# Fitting a nanobody to a winged helix-turn-helix regulator

The surface this nanobody covers combines a helical face with neighbouring strands and loops. It belongs to a winged helix-turn-helix transcriptional regulator from Actinomycetes. All structures and binding outcomes here are computed predictions, not measurements.

Target sequence: MALPRTYESQNCSIARSLEVVGDRWTLLVIRSAFEGVRRFDDFQDVLGVARNVLTDRLNRLCDEGIMRRVPYQVRPERHEYRLTRKGVELWPAMMTLLMWGDRHYAPEGAPGDRRPSGL

Starting nanobody: QVQLVESGGGLVQAGGSLRLSCAASGSISNAIIVGWYRQAPGKQREVVATSFISGLTNYADSVKGRFTISRDNDKNTVDLQMNNLKPEDTADYYCRAYILTEGGYVDNYWGQGTQVTVSS

Folding the sequences together gives this model.
């Protein structure tokens, strides 16, 4: 019998949350959205992630109601990705993770190694 | 469109106190997150304190126990009480708000800033 590939057996809200945001790159997509990144190509530029991976992450975040597509152009039709209220409610977790990372893993003295503004 | 205007900055000696206030031109009752950020000369802007619509607050480690954020939806203000100030608190201080739009997404707004200088 193959082991499950999900956290269904964990019966834990952290595990349920990880089913949504626990994939690689997902939290960095959300971080970038908090910083004001809205368009697909800008996410790709900031993150350096493969197009198919970024597509999957943005689709998932929209399906979960964390982000939504908002049109900004009609011909051709083009959309931005904007955070919803559900998405913005992730801020405390994101901020705590950032601060924990800064305390334990941030390099000292390097120019431009400070935490990003906008979160 | 909401405008945010900070006030209360100035020069203060180390150990002193200041109260910053951020006045909003529109209602902040739909502001999911309001917060104070600061930027010291030559440094990147950093978060100082945030207040969620639920009442939850968060503070940078460097200011915990010294700074208190509060919001007053009736006055449309977000305040930052700063006690036991240190020279390293010297910075431009900015108000920020994430406000829910009619379209079901969140926009963010920045104030223009107020200068705080803490002398030793």
């Amino acid at each position: 019998m193959a082991l499950p590939r999900t956290y269904e057996s964990q019966n834990c809200s952290i595990a349920r949350s990880l089913e949504v945001v626990g994939d690689r790159w997902t939290l960095l997509v959300i971080r970038s959205a908090f910083e004001g990144v809205r368009r697909f190509d800008d996410f790709q530029d900031v993150l350096g992630v493969a197009r198919n991976v970024l597509t999957d992450r943005l689709n998932r975040l929209c399906d979960e109601g964390i982000m939504r597509r908002v049109p900004y152009q009609v011909r051709p039709e083009r959309h931005e990705y904007r955070l919803t209220r559900k998405g913005v409610e992730l801020w405390p977790a994101m901020m705590t993770l950032l601060m924990w990372g800064d305390r334990h893993y941030a390099p000292e003295g390097a120019p431009g190694d400070r935490r990003p503004s906008g979160l | 469109q909401v405008q945010l205007v900070e006030s209360g900055g100035g020069l203060v000696q180390a150990g002193g106190s200041l109260r910053l206030s951020c006045a909003a031109s529109g209602s902040i009752s739909n502001a999911i997150i309001v917060g104070w950020y600061r930027q010291a000369p030559g440094k990147q802007r950093e978060v100082v304190a945030t207040s969620f619509i639920s009442g939850l607050t968060n503070y940078a480690d460097s200011v915990k126990g010294r700074f208190t954020i509060s919001r007053d939806n009736d006055k449309n203000t977000v305040d930052l009480q700063m006690n036991n100030l240190k020279p390293e608190d010297t910075a431009d201080y900015y108000c920020r708000a994430y406000i829910l739009t009619e379209g079901g997404y969140v926009d963010n707004y920045w104030g223009q800033g107020t200068q705080v200088t803490v002398s030793s």

Residues are numbered sequentially along each chain, not by an antibody scheme. Every substitution is made in the nanobody, and each trial is compared with the baseline, the best design so far.

## The helical face and adjoining strands

Trial 1 changes Ile33 to Val and Asn58 to Leu, and is predicted to enhance affinity. In CDR2, Asn58 only grazes the target, whereas leucine packs against target Pro92, Met95 and Thr96, plausibly suiting this largely nonpolar patch. Val33 in CDR1 keeps target Trp91 but loses Val88. Both substitutions enter the baseline.

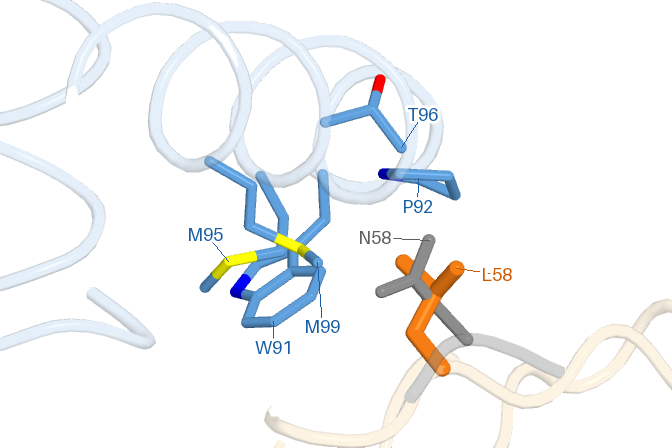
Asn58 to Leu near target Pro92, Met95 and Thr96, with the old side chain gray, the new one orange and target residues blue. Dashes in these pictures mark polar contacts in a single prediction; a bond that most other predictions lack is treated as absent in the text.

Trial 2, with Leu58 to Glu, Arg96 to Asn and Tyr105 to Ile, is likely a setback. Charged Glu58 retains only target Pro92, and Asn96 loses arginine's hydrogen bonds to the target backbone at Phe34 and Leu119. Ile105 keeps tyrosine's partners. The baseline stands.

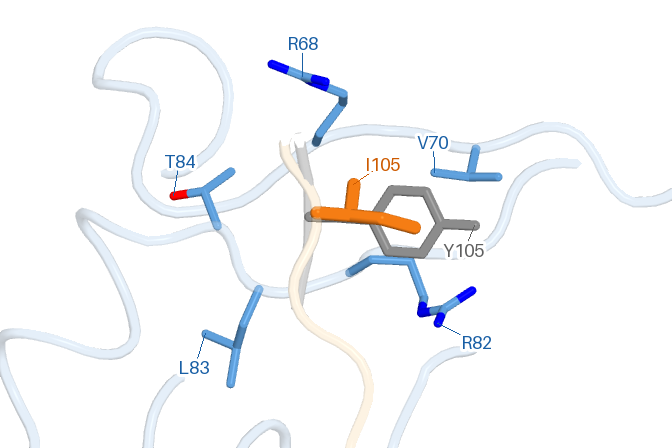
Tyr105 to Ile beside target Arg68, Val70 and Arg82.

Trial 3 pairs Phe52 to Tyr with Val106 to Gln, and predicted binding is far looser. In the baseline, Phe52 lies against target Trp91 and Pro92, while Val106 in CDR3 pairs its backbone with target Leu83 and touches Thr84 and Val88. Both replacements add polarity, but the variant has no reliable pose to explain the loss.

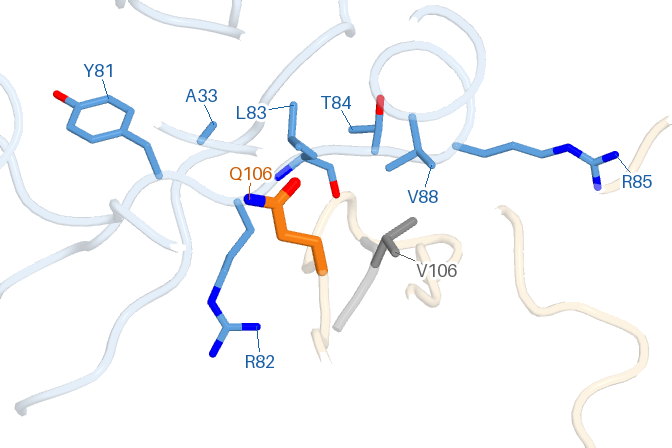
Val106 to Gln, laid onto the earlier design's pose, near target Leu83, Thr84 and Val88.

Trial 4 makes Ile32 to Val, Thr50 to Asn and Gly104 to Leu, weakening the modelled interface. Val32 still meets target Arg85 and Val88, Asn50 still meets Trp91, and Leu104 remains peripheral. Nanobody Val106 shifts from target Thr84 to Leu83, but the contacts offer no clear cause.

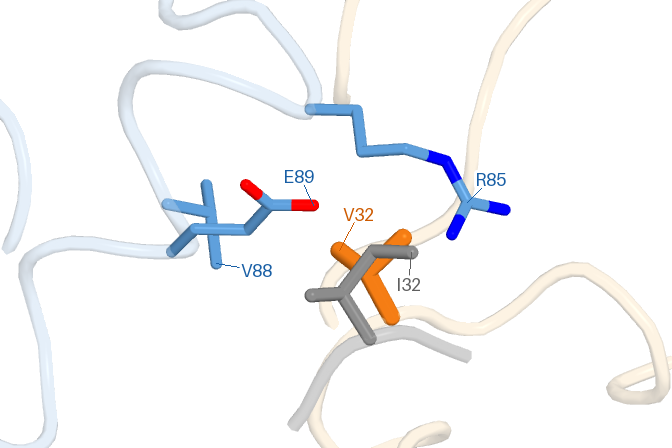
Ile32 to Val beside target Arg85, Val88 and Glu89.

Trial 5 combines Phe52 to Tyr, Ile53 to Phe and Val106 to Leu, and the predicted interaction loses much of its strength. Again no dependable pose emerges. Trials 3 and 5 both introduce Tyr52 and enlarge residue 106, so an unwelcome hydroxyl cannot be distinguished from crowding.

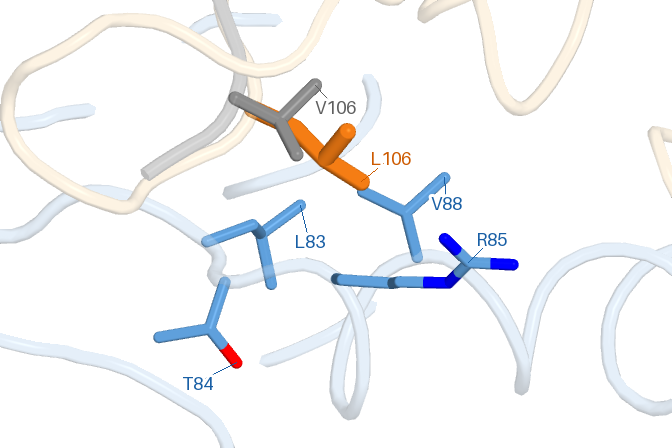
Val106 to Leu, laid onto the earlier design's pose, near target Leu83, Thr84 and Val88.

## Around target Phe34, Arg85 and Trp91

Trial 6 changes Arg96 to Asn, Tyr98 to Leu and Asp107 to Leu, all in CDR3, and sharply lowers predicted affinity. Arg96 and Tyr98 both hydrogen-bond to the backbone of target Phe34, and Asp107 forms a salt bridge with target Arg82. All these links disappear, along with hydrogen bonds to target Leu119. Losing several polar anchors together probably explains the large drop.

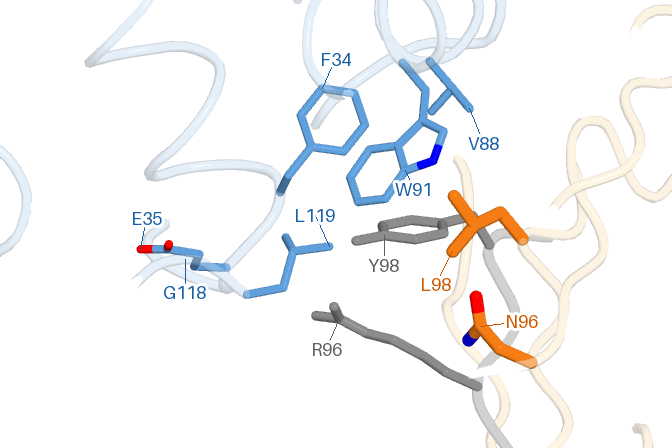
Tyr98 to Leu and Arg96 to Asn near target Phe34, Val88, Trp91 and Leu119.

Trial 7, with Ile32 to Val, Phe52 to Met and Asn108 to Asp, is likely an improvement. Val32 and Met52 keep their predecessors' partners, while nanobody Ile53 and Leu100 gain packing against target Arg85. Flexible methionine may fit target Trp91 and Pro92 better, and Asp108 puts a negative charge near target Arg38, though it scarcely touches it. All three are carried forward, their contributions unresolved.

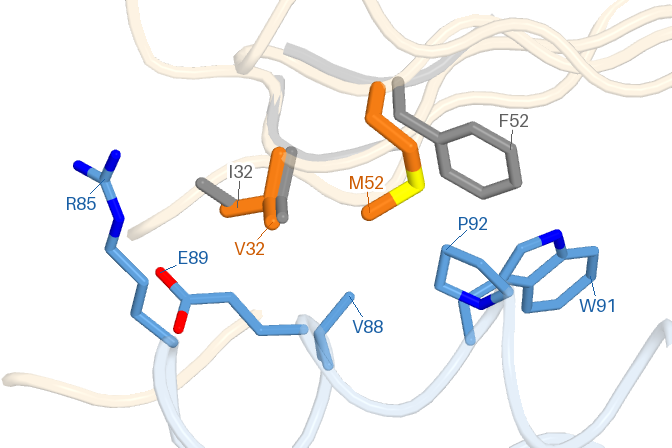
Phe52 to Met and Ile32 to Val near target Arg85, Val88, Trp91 and Pro92.

Trial 8 pairs Tyr98 to Val with Tyr105 to Ile, and is expected to bind more loosely. Short Val98 touches only target Val88, giving up Phe34 and Trp91. Ile105 retains target Arg68, Val70 and Arg82, but offers them no flat ring. Neither substitution is kept.

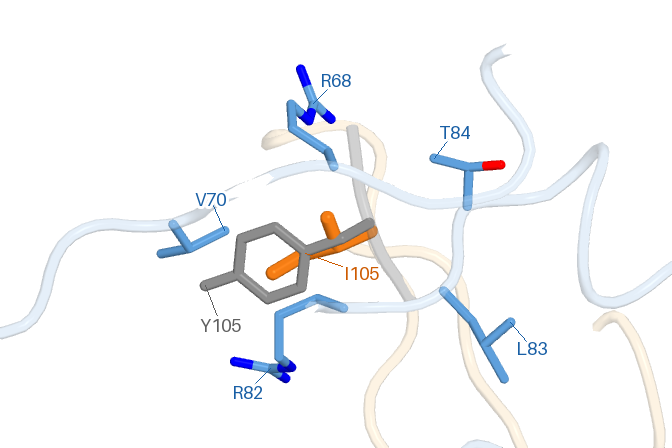
Tyr105 to Ile beside target Arg68, Val70 and Arg82.

Trial 9 makes Ser29 to Asp, Tyr98 to Leu and Leu100 to Glu, strengthening the modelled interface. Glu100 preserves the packing on target Arg85 and adds a salt bridge, the most plausible source of the gain. Leu98 touches target Phe34 and Val88 without tyrosine's hydrogen bond, so that bond appears dispensable here. Asp29 makes no stable contact. All three join the baseline.

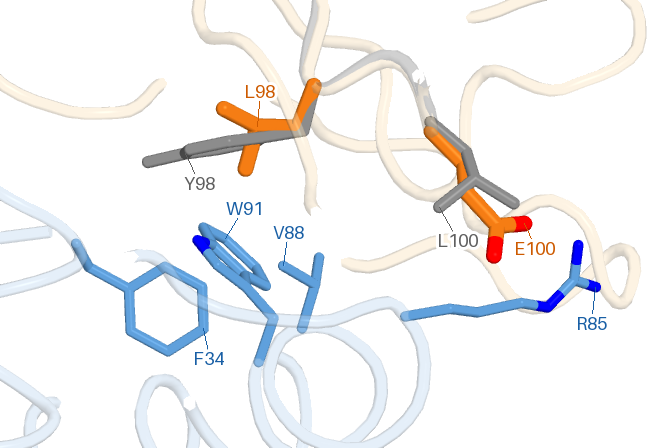
Tyr98 to Leu and Leu100 to Glu near target Phe34, Arg85 and Val88.

Trial 10 changes Leu98 to Met and Val106 to Ile, and the predicted interaction keeps about the same strength. Met98 trades target Val88 for Trp91. Ile106, branched near the backbone like valine, preserves the hydrogen bonds to target Arg82 and Leu83 and packs more widely. Extra contacts bring no net gain, and the baseline is unchanged.

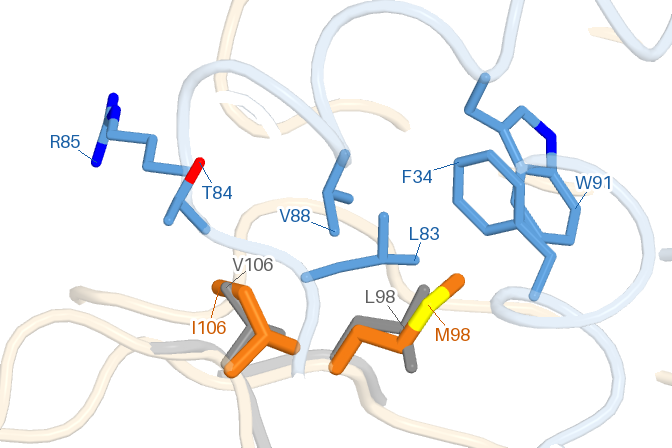
Val106 to Ile and Leu98 to Met near target Phe34, Leu83, Val88 and Trp91.

## The strands bearing target Arg68 and Arg82

Trial 11, with Val32 to Pro and Tyr105 to Arg, greatly lowers predicted affinity. Arg105 loses target Arg68 and Val70 and brings positive charge close to Arg82, which also loses its hydrogen bond to nanobody Val106. Repulsion is a reasonable inference, although Pro32 could strain CDR1 despite keeping its contacts.

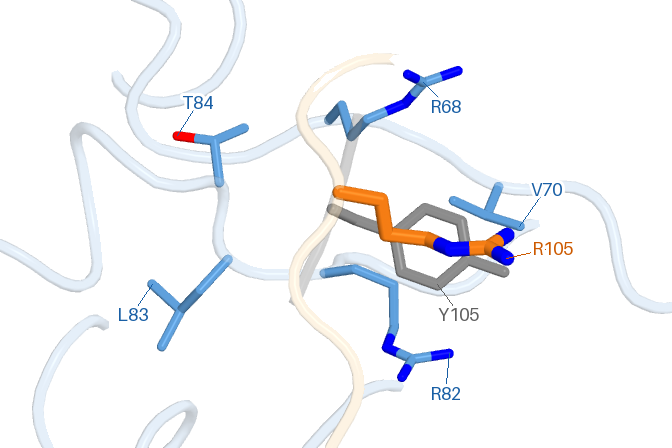
Tyr105 to Arg beside target Arg68, Val70 and Arg82.

Trial 12 combines Val33 to Ile, Gly103 to Asn and Tyr105 to Met, and is likely a step backward. Ile33 regains target Val88, Asn103 keeps the backbone hydrogen bond to target Arg68, and Met105 retains tyrosine's partners. Nanobody Ile53 slips off target Arg85, but the contacts otherwise explain little.

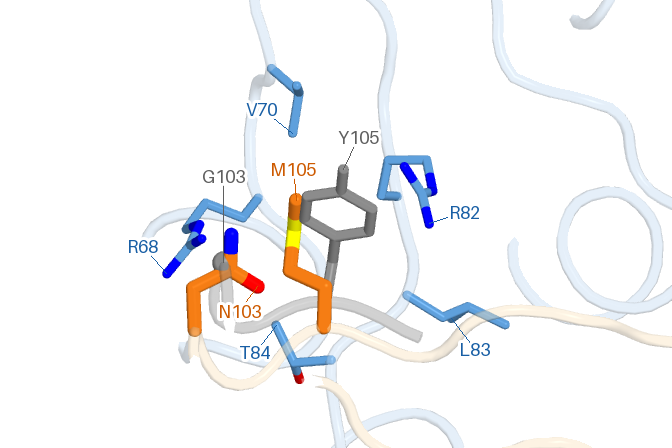
Tyr105 to Met and Gly103 to Asn near target Arg68, Val70 and Arg82.

Trial 13 makes Leu58 to Phe, Tyr105 to His and Asp107 to Tyr, and predicted binding is looser. Tyr107 touches target Arg82 but cannot replace the salt bridge, and the smaller His105 ring loses target Arg68. Phe58 exchanges target Pro92 and Thr96 for Met99. Any of these could contribute.

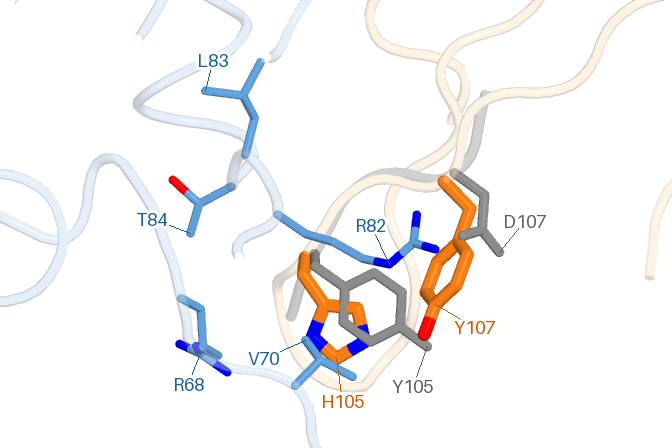
Tyr105 to His and Asp107 to Tyr near target Arg68, Val70 and Arg82.

## From the strand edge across the helix

Trial 14 changes Ile53 to Trp, Tyr59 to Met and Val106 to Asn, greatly weakening the modelled interface. Asn106 adds hydrogen bonds to the target backbone at Leu83 and Thr84 but loses packing on Thr84. Such bonds may not repay the cost of stripping water from an amide. Trp53 also largely leaves target Arg85, while residue 59 remains marginal.

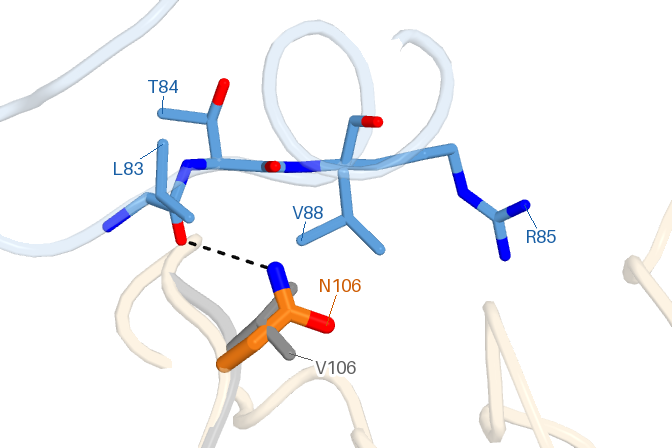
Val106 to Asn beside target Leu83, Thr84 and Val88.

Trial 15 combines Ile53 to Tyr, Glu100 to Leu and Asp108 to Glu, and the predicted interaction is far weaker. Tyr53 and Leu100 both touch target Arg85, but the salt bridge is gone, and packing by nanobody Val32, Leu98 and Val106 thins. Glu108 stays peripheral. The result supports an acid at 100 without isolating its effect.

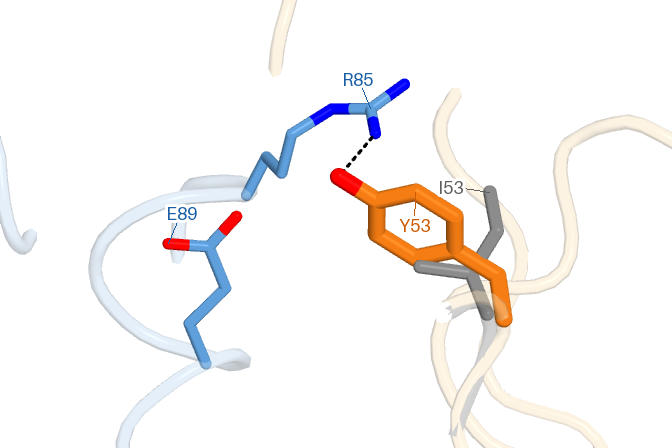
Ile53 to Tyr beside target Arg85 and Glu89.

Trial 16, with Leu58 to Ile, Tyr105 to Leu and Val106 to Pro, lowers predicted affinity. Proline has no backbone NH to donate, and the pairing with target Leu83 disappears. Ile58 loses target Trp91 and Thr96, while Leu105 trades target Val70 for Thr84. Both backbone pairing and packing may matter.

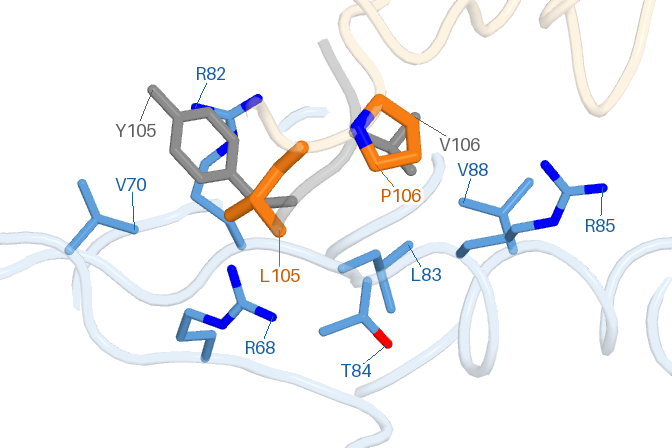
Val106 to Pro and Tyr105 to Leu near target Val70, Arg82, Leu83 and Thr84.

Trial 17 pairs Leu58 to Phe with Asp108 to Leu, and is likely a setback. Leucine at 58 spans target Trp91, Pro92, Met95 and Thr96, but the ring retains only Pro92, suggesting a poorer shape match. Leu108 merely brushes the target and removes the charge near Arg38.

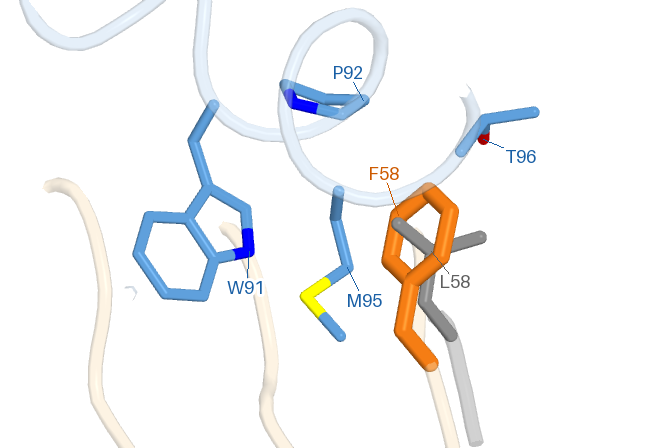
Leu58 to Phe beside target Trp91, Pro92, Met95 and Thr96.

Trial 18 makes Leu58 to Phe and Tyr105 to Glu, and is predicted to bind less tightly. Phe58 loses target Met95 and Thr96. Glu105 might seem suited to the nearby target arginines, yet it forms no salt bridge and loses Arg68. Opposite charge alone does not ensure a pairing.

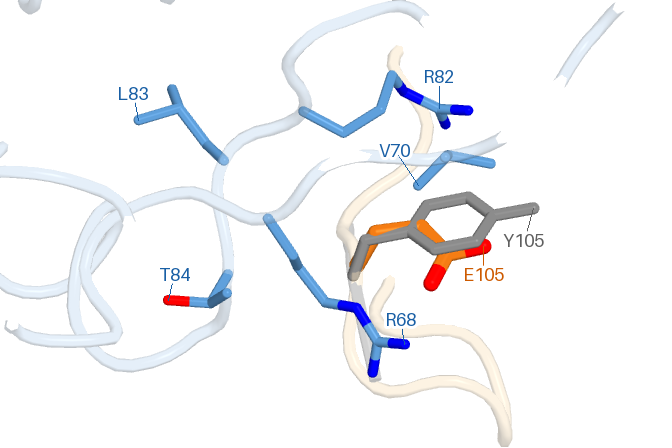
Tyr105 to Glu beside target Arg68, Val70 and Arg82.

Trial 19 changes Thr50 to Val and Gly104 to Gln, weakening the modelled interface. Val50 stays on target Trp91, and Gln104 gains a hydrogen bond to target Arg68. However, packing on target Phe34, Thr96 and Pro116 is lost elsewhere. Glycine's flexibility may help seat CDR3, though trial 4 likewise alters residues 50 and 104 together.

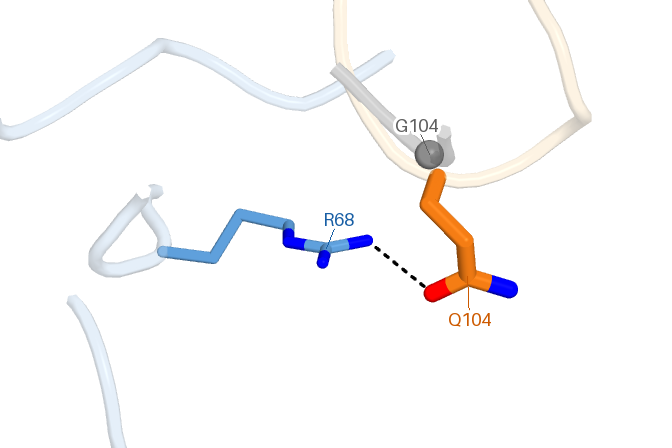
Gly104 to Gln beside target Arg68.

## The whole interface

The best design comes from trial 9, and its predicted binding is far better than the starting nanobody's, with a confidently modelled interface. It carries Ser29 to Asp, Ile32 to Val, Ile33 to Val, Phe52 to Met, Asn58 to Leu, Tyr98 to Leu, Leu100 to Glu and Asn108 to Asp.

Final nanobody: QVQLVESGGGLVQAGGSLRLSCAASGSIDNAVVVGWYRQAPGKQREVVATSMISGLTLYADSVKGRFTISRDNDKNTVDLQMNNLKPEDTADYYCRALIETEGGYVDDYWGQGTQVTVSS

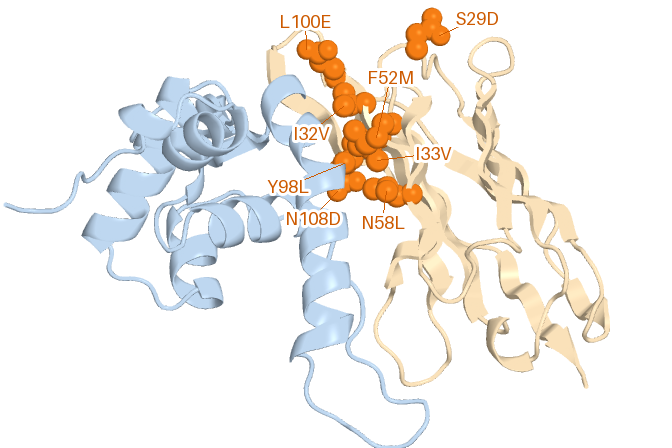
The final complex, with the target pale blue, the nanobody pale orange and side chains that differ from the start as orange spheres.

Because every trial combines substitutions, the preferences at single positions are inferences. On the target helix from Val88 to Thr96, the predictions favor moderately sized nonpolar side chains: nanobody Val32, Val33, Met52 and especially Leu58, with leucine or methionine at 98 reaching target Phe34. Around this patch they favor acids facing target arginines: Glu100 with Arg85, Asp107 with Arg82, and the untested framework Asp61 with Arg103.

In CDR3, the predictions also favor Arg96 bonding to the target backbone, Tyr105 lying across target Arg68, Val70 and Arg82, and valine or isoleucine at 106 pairing with target Leu83. They argue against positive charge at 105, polar residues or proline at 106, aromatic rings at 53 or 58, and giving up a salt bridge for packing alone.